# An antibody Fv against a Peptostreptococcaceae DUF2508 domain-containing protein

Target sequence: MTYINFFKKEIDEEDQLINELRNAYSDLKSAESFFQSVKDPDLVDYAVFRLEAAKSRYSYFLKKAKESGVKSKSVYSL

Starting Fv, numbered sequentially along each chain: VH: QVQLLQGGAGLLKPSETLSLTCAVYGGLLMLYAWSWIRQPPGKGLEWIGEILDDVFTNYNPSLESRISISVDTSKNQVFLRVRFVTAADTAVYFCSGPPLHKDYPGVLAIWGQGTMVTVSS VL: DIVMTQSPLSLPVTPGEPASISCRSSQSLLDSDGKNYLVWYLQKPGQAPHLLIYLASKRDSGVPGRFSGSGSGTDFTLKISRVEVEDVGVYYCMQSLDETNTFGQGTKLEIK

The predicted pose of the binder on its target:
Amino acid sequence: MTYINFFKKEIDEEDQLINELRNAYSDLKSAESFFQSVKDPDLVDYAVFRLEAAKSRYSYFLKKAKESGVKSKSVYSL
Amino acid sequence: QVQLLQGGAGLLKPSETLSLTCAVYGGLLMLYAWSWIRQPPGKGLEWIGEILDDVFTNYNPSLESRISISVDTSKNQVFLRVRFVTAADTAVYFCSGPPLHKDYPGVLAIWGQGTMVTVSS
Amino acid sequence: DIVMTQSPLSLPVTPGEPASISCRSSQSLLDSDGKNYLVWYLQKPGQAPHLLIYLASKRDSGVPGRFSGSGSGTDFTLKISRVEVEDVGVYYCMQSLDETNTFGQGTKLEIK
């Protein structure tokens, strides 16, 4: 029981990290799409800052995933 | 559509370091794997390696000790370095990316024009 | 390393006739997901390679229907039902099963 619960907890933590990485991936694609479509000059700075924030968040979770032993095959499948 | 423009050295002496660039236009460097492939004159294609987001790299085991693949996201460029070159490194070098489908990074749909590199004897 | 072996290495063909190129891998390319991780490329003279077939049998967009890929496991075939002059070049198979990729030696298709 305790051994099984230990494995379940590790799986839950990895799943949470993969979910955070998936969310960061989705946000980055959304920020890129917005940046490419923006036409109002007053929104250009916002679009740039949003894109840079999304890049930073994605990079953070990607590095955390690698540190946790996540393999490149798992990242390819996001 | 994404476009790839290659640059870098053309003529090297033995033991020098080969440095090649692949500039990416029309897309983000992040999110995708980027690959290098080479072809010696009159010979077949040889896969060199790939990089995903400057975090994951996979290299051809026969070259792994001498190569590095890296990115500069601020310049939207992918780089290849090959250390301690010999005449055997004479080839046309291609960059490729993004893959046709994210889940299949080995499906090389978009290729650069190629850069001829000659290592003198 | 997964070794990829193509045959023939040289293939002279008369336009309008069929052509067939074989590719054999040293290990099965059929993954647990039921897919065969085999890719075909064509390198026309003076050009970079371009994608023809992926996952052994799927044509890339814009690839003519006369090209077809088949096979599973270790044995794969690229067929051209009617060769046209524009089909000349070197055909490569490539495995993409593991985290390293391996090309076959290439098959040079020429007009007789």

All structures and binding outcomes here are computed by a model, and none is measured.

## 1. Heavy-chain tyrosine 32 to serine

This CDR-H1 mutation leaves predicted binding essentially unchanged. Neither side chain steadily touches the target, and new contacts elsewhere, with target Ser72 and Tyr76, bring no net benefit. The starting design remains the running best.

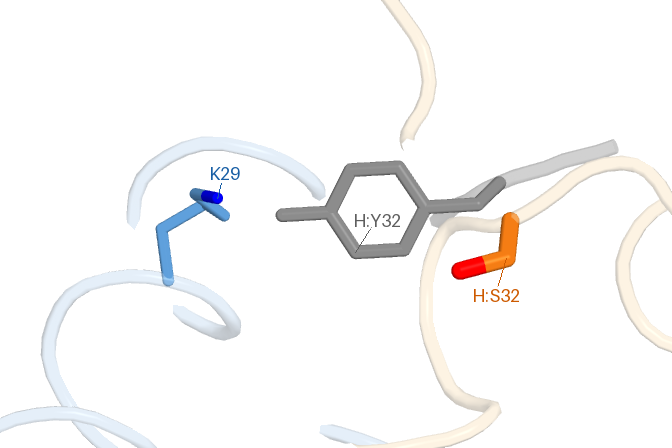
Heavy-chain tyrosine 32 to serine near target Lys29, with the old side chain gray, the new one orange and the target blue. In every panel, a dashed line is a polar contact in that particular model; some don't hold up in repeat predictions, and the text doesn't count them.

## 2. Heavy-chain phenylalanine 56 to leucine

Leucine at this CDR-H2 position is predicted to weaken binding greatly. Phe56 rests against target Leu62, Lys66, Ser72 and Val75, whereas the candidate cannot be placed reliably on the target. Hydrophobicity alone seems insufficient here, and Phe56 stays.

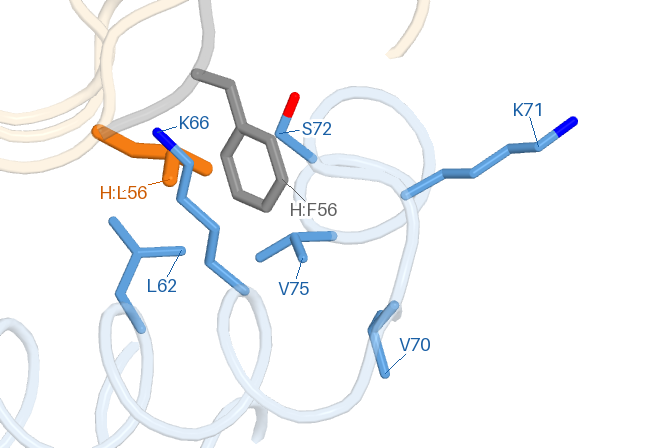
Heavy-chain phenylalanine 56 to leucine, among target Leu62, Lys66, Val70, Lys71, Ser72 and Val75.

## 3. Heavy-chain methionine 30 to asparagine

Predicted binding is about the same with this CDR-H1 mutation. Met30 lies against target Leu28, Lys55 and Tyr58, while the shorter, polar asparagine only grazes the last two. Heavy-chain Pro105 also loses contact with target Tyr76. These contacts appear dispensable, but the running best keeps methionine.

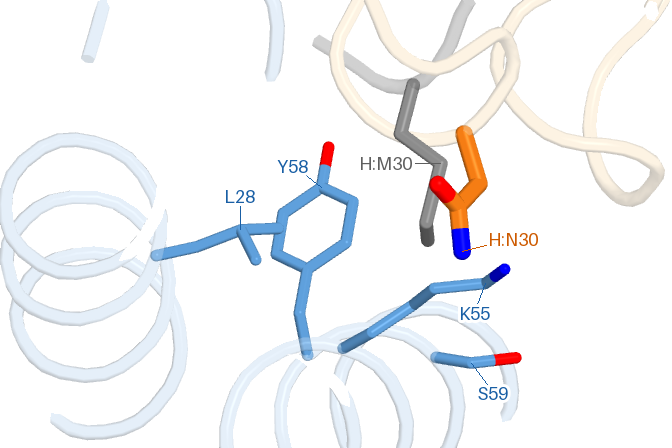
Heavy-chain methionine 30 to asparagine, beside target Leu28, Lys55, Tyr58 and Ser59.

## 4. Heavy-chain phenylalanine 56 to valine

Valine comes out behind in the prediction and is dropped. The candidate has no dependable bound structure, and its short, branched side chain probably cannot span target Leu62 and Val75 as the ring does.

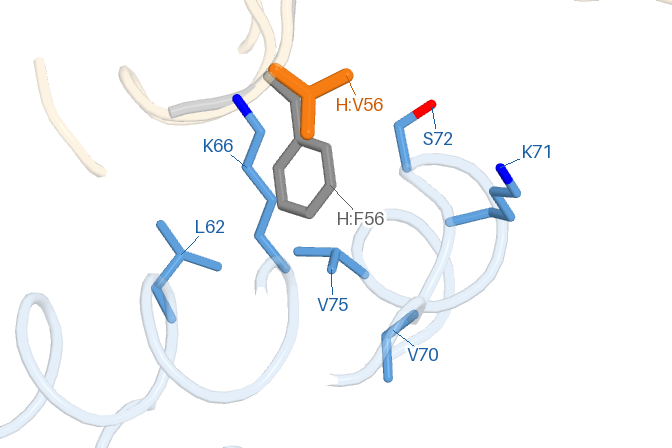
Heavy-chain phenylalanine 56 to valine, laid onto the earlier pose near target Leu62, Lys66, Ser72 and Val75.

## 5. Heavy-chain phenylalanine 56 to alanine

Alanine is computed to be highly unfavorable and is discarded. The binding mode is again uncertain, and a methyl group would leave most of the ring's space empty. Size is not the whole explanation, since valine costs less than the larger leucine.

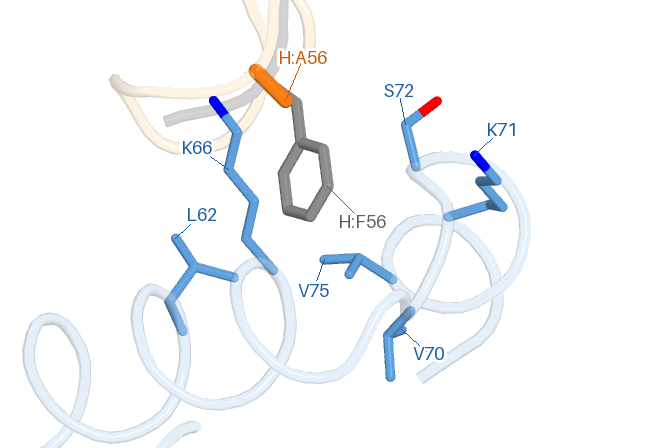
Heavy-chain phenylalanine 56 to alanine, laid onto the earlier pose near target Leu62, Lys66, Ser72 and Val75.

## 6. Heavy-chain proline 99 to aspartate

This CDR-H3 mutation is predicted to strengthen binding. Neither residue makes lasting contact with the target, but heavy-chain Asp53 gains a hydrogen bond to target Ser59. Removing proline's backbone constraint may let the loops settle differently. The candidate becomes the running best.

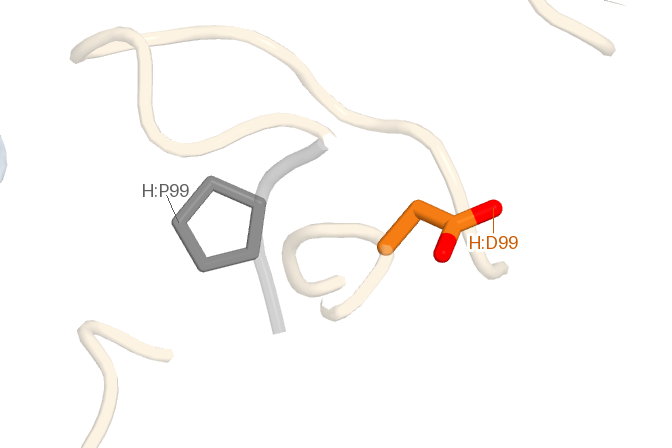
Heavy-chain proline 99 to aspartate, with the old binder laid onto the new pose and no target residue close enough to draw.

## 7. Heavy-chain proline 105 to arginine

With arginine at this CDR-H3 position, predicted binding is reduced. Like proline, it touches target Tyr76, but it also brings a positive charge close to target Lys73, a likely source of repulsion. Other contacts shift: heavy-chain Tyr32 gains a hydrogen bond to target Glu32, while CDR-H2 loses its bond to target Ser59 and some packing on Leu62 and Lys63. Pro105 is retained.

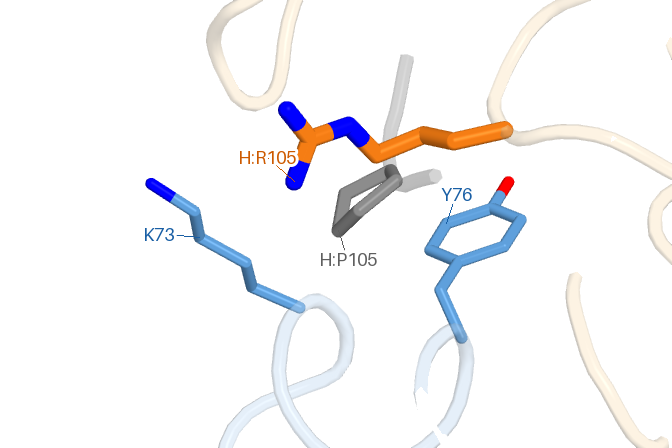
Heavy-chain proline 105 to arginine, beside target Lys73 and Tyr76.

## 8. Light-chain leucine 97 to methionine

This CDR-L3 mutation is computed to be unfavorable. Leu97 only brushes target Lys73, whereas Met97 forms a hydrogen bond to it through the backbone. That apparent gain does not explain the outcome, and the running best keeps leucine.

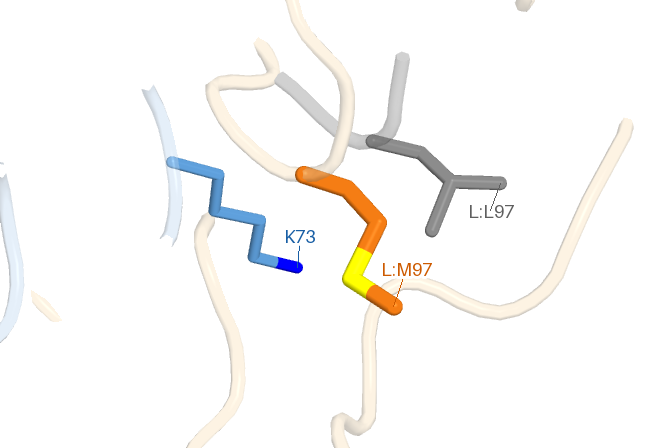
Light-chain leucine 97 to methionine, beside target Lys73.

## 9. Heavy-chain valine 55 to arginine

Arginine in this CDR-H2 position comes out far behind in the prediction. Val55 nestles against target Leu62, Lys63 and Lys66, and its backbone hydrogen-bonds to Lys66. The candidate has no trustworthy pose, plausibly because a long, positive side chain fits poorly beside two lysines. Valine stays.

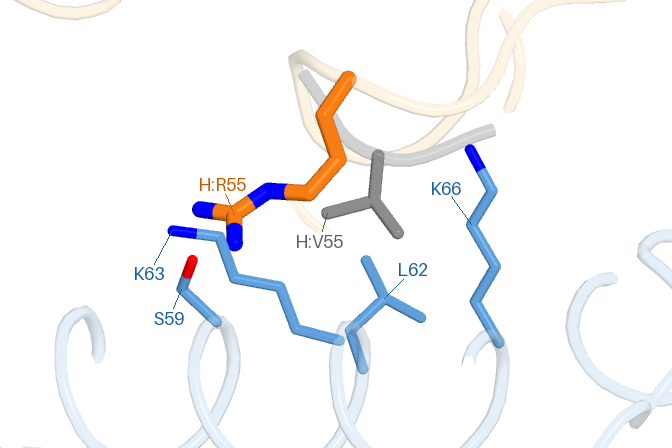
Heavy-chain valine 55 to arginine, laid onto the earlier pose near target Ser59, Leu62, Lys63 and Lys66.

## 10. Heavy-chain phenylalanine 56 to glutamine

Predicted binding is sharply reduced, and the candidate is set aside. Its placement is unresolved, but a flexible, polar amide is presumably a poor substitute for a flat ring against target Leu62 and Val75.

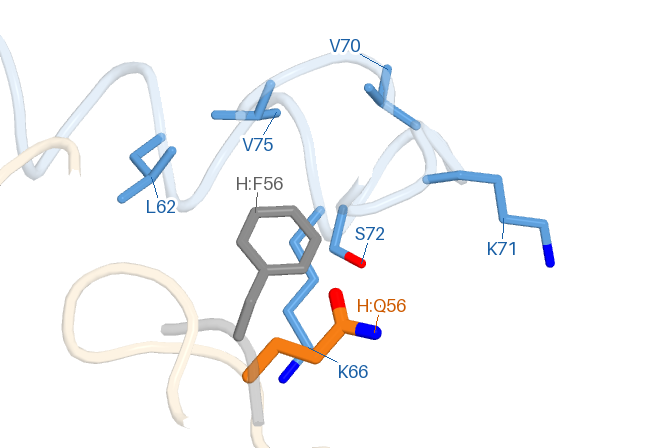
Heavy-chain phenylalanine 56 to glutamine, laid onto the earlier pose near target Leu62, Lys66, Ser72 and Val75.

## 11. Heavy-chain leucine 52 to arginine

This CDR-H2 mutation is predicted to weaken binding severely. In the running best, Leu52 contacts target Leu62, Val75 and Tyr76. No reliable complex emerges with arginine, whose charge would probably be costly to bury against this largely nonpolar surface. Leu52 remains.

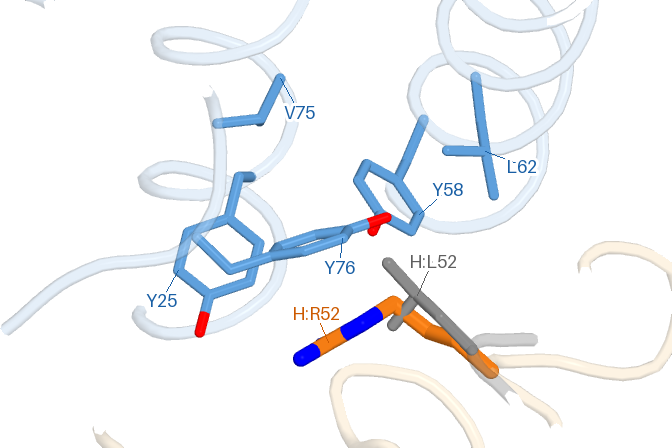
Heavy-chain leucine 52 to arginine, among target Tyr25, Tyr58, Leu62, Val75 and Tyr76.

## 12. Heavy-chain phenylalanine 56 to lysine

Lysine is computed to be strongly unfavorable and is not kept. The pose is once more uncertain. A positive charge near target Lys66 may add to the cost, but the feature shared by every replacement here is loss of the aromatic ring.

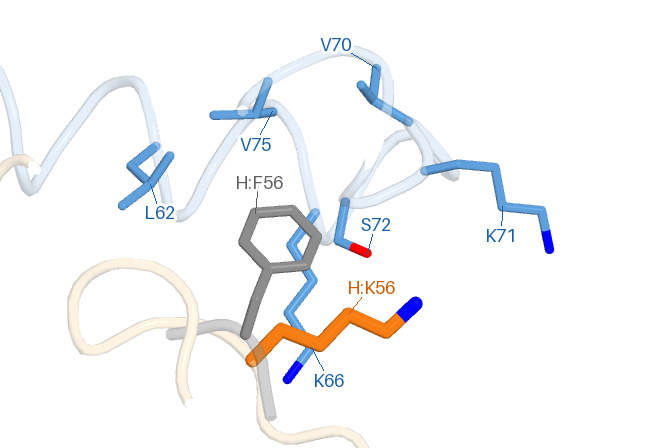
Heavy-chain phenylalanine 56 to lysine, laid onto the earlier pose near target Leu62, Lys66, Ser72 and Val75.

## 13. Heavy-chain proline 98 to serine

Predicted binding is improved by this CDR-H3 mutation. Neither residue steadily contacts the target. However, the backbone of heavy-chain Leu31 now hydrogen-bonds to target Tyr25, and heavy-chain Leu100 pairs backbone to backbone with target Leu78, although the bond from heavy-chain Asp53 to target Ser59 is lost. A less constrained loop may meet the target's tail more easily. Ser98 joins Asp99 in the running best.

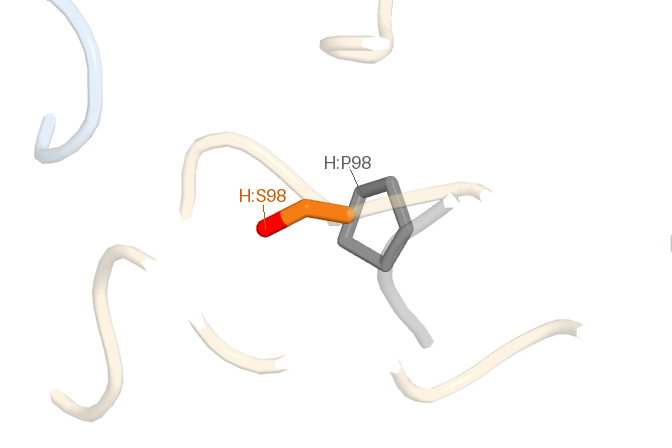
Heavy-chain proline 98 to serine, with no target residue close enough to draw.

## 14. Heavy-chain aspartate 53 to leucine

Leucine at this CDR-H2 position comes out ahead in the prediction. Asp53, which hydrogen-bonds to the target in earlier designs, merely touches target Leu62 in the running best. Leu53 covers target Tyr58, Ser59 and Leu62, and heavy-chain Met30 picks up contact with target Leu28. Exchanging an unpartnered carboxylate for nonpolar surface likely suits this helix face, and the mutation is carried forward.

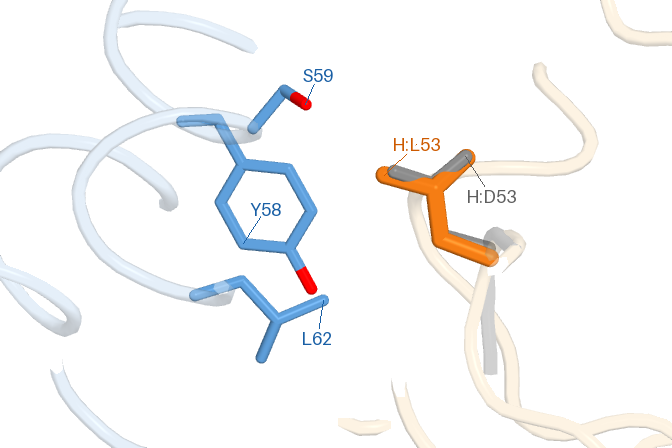
Heavy-chain aspartate 53 to leucine, beside target Tyr58, Ser59 and Leu62.

## 15. Heavy-chain aspartate 103 to lysine

This CDR-H3 charge reversal is predicted to weaken binding. Asp103 makes backbone hydrogen bonds with target Ser77, while lysine only leans on Ser77 and Leu78. Heavy-chain Pro105 and light-chain Tyr37 also lose contact with target Lys73, suggesting that the loop shifts. Asp103 is retained.

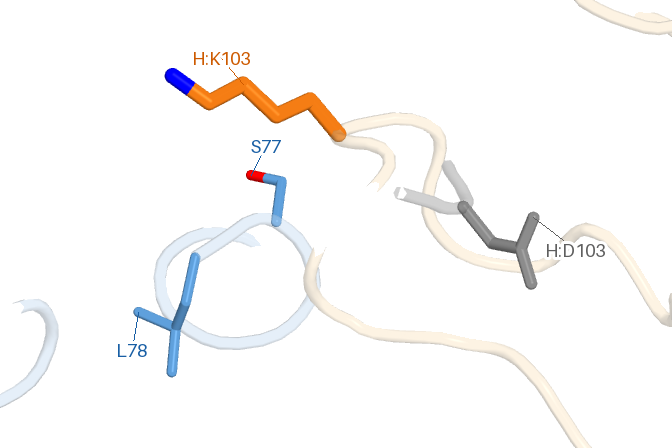
Heavy-chain aspartate 103 to lysine, near target Ser77 and Leu78, with the old binder laid onto the new pose.

## What the predictions favor

The best design is candidate 14, which combines heavy-chain proline 99 to aspartate, proline 98 to serine and aspartate 53 to leucine. Its interface is modelled confidently, and its predicted binding is far better than that of the starting design.

Final sequence: VH: QVQLLQGGAGLLKPSETLSLTCAVYGGLLMLYAWSWIRQPPGKGLEWIGEILLDVFTNYNPSLESRISISVDTSKNQVFLRVRFVTAADTAVYFCSGSDLHKDYPGVLAIWGQGTMVTVSS VL: DIVMTQSPLSLPVTPGEPASISCRSSQSLLDSDGKNYLVWYLQKPGQAPHLLIYLASKRDSGVPGRFSGSGSGTDFTLKISRVEVEDVGVYYCMQSLDETNTFGQGTKLEIK

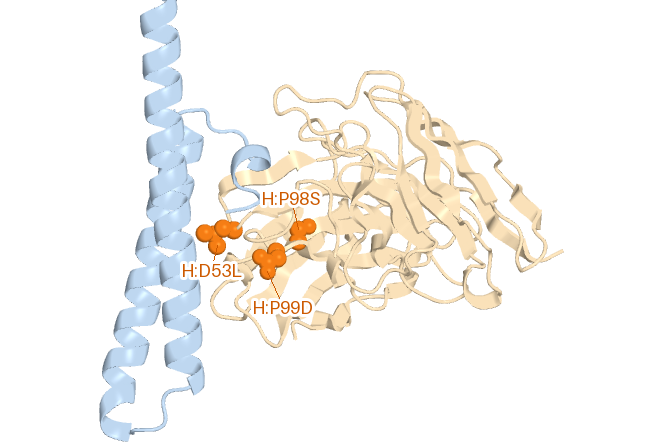
The whole final complex, with the target pale blue, the binder pale orange and the mutated side chains as orange spheres.

The predictions favor nonpolar CDR-H2 side chains over target Tyr58, Leu62, Val75 and Tyr76: leucines at heavy-chain 52 and 53, valine at 55 and an aromatic ring at 56. Heavy-chain Leu28, Met30 and Leu31 extend this coverage around target Leu28, although position 30 tolerates asparagine.

In CDR-H3, the predictions prefer serine and aspartate to the prolines at heavy-chain 98 and 99. In the final model, Asp99 hydrogen-bonds to target Tyr25, while heavy-chain Leu100 and Asp103 pair with the backbone of the target's Ser77–Leu78 tail. Acidic side chains supply further polar contacts, untested by mutation: heavy-chain Glu50 with target Tyr76, light-chain Glu99 with target Ser72, and light-chain Asp31 in a salt bridge with target Lys73.

The changes to avoid are loss of the heavy-chain Phe56 ring, methionine at light-chain 97, and added positive charge at heavy-chain 52, 55, 56, 103 or 105, where the binder meets a nonpolar surface bordered by lysines.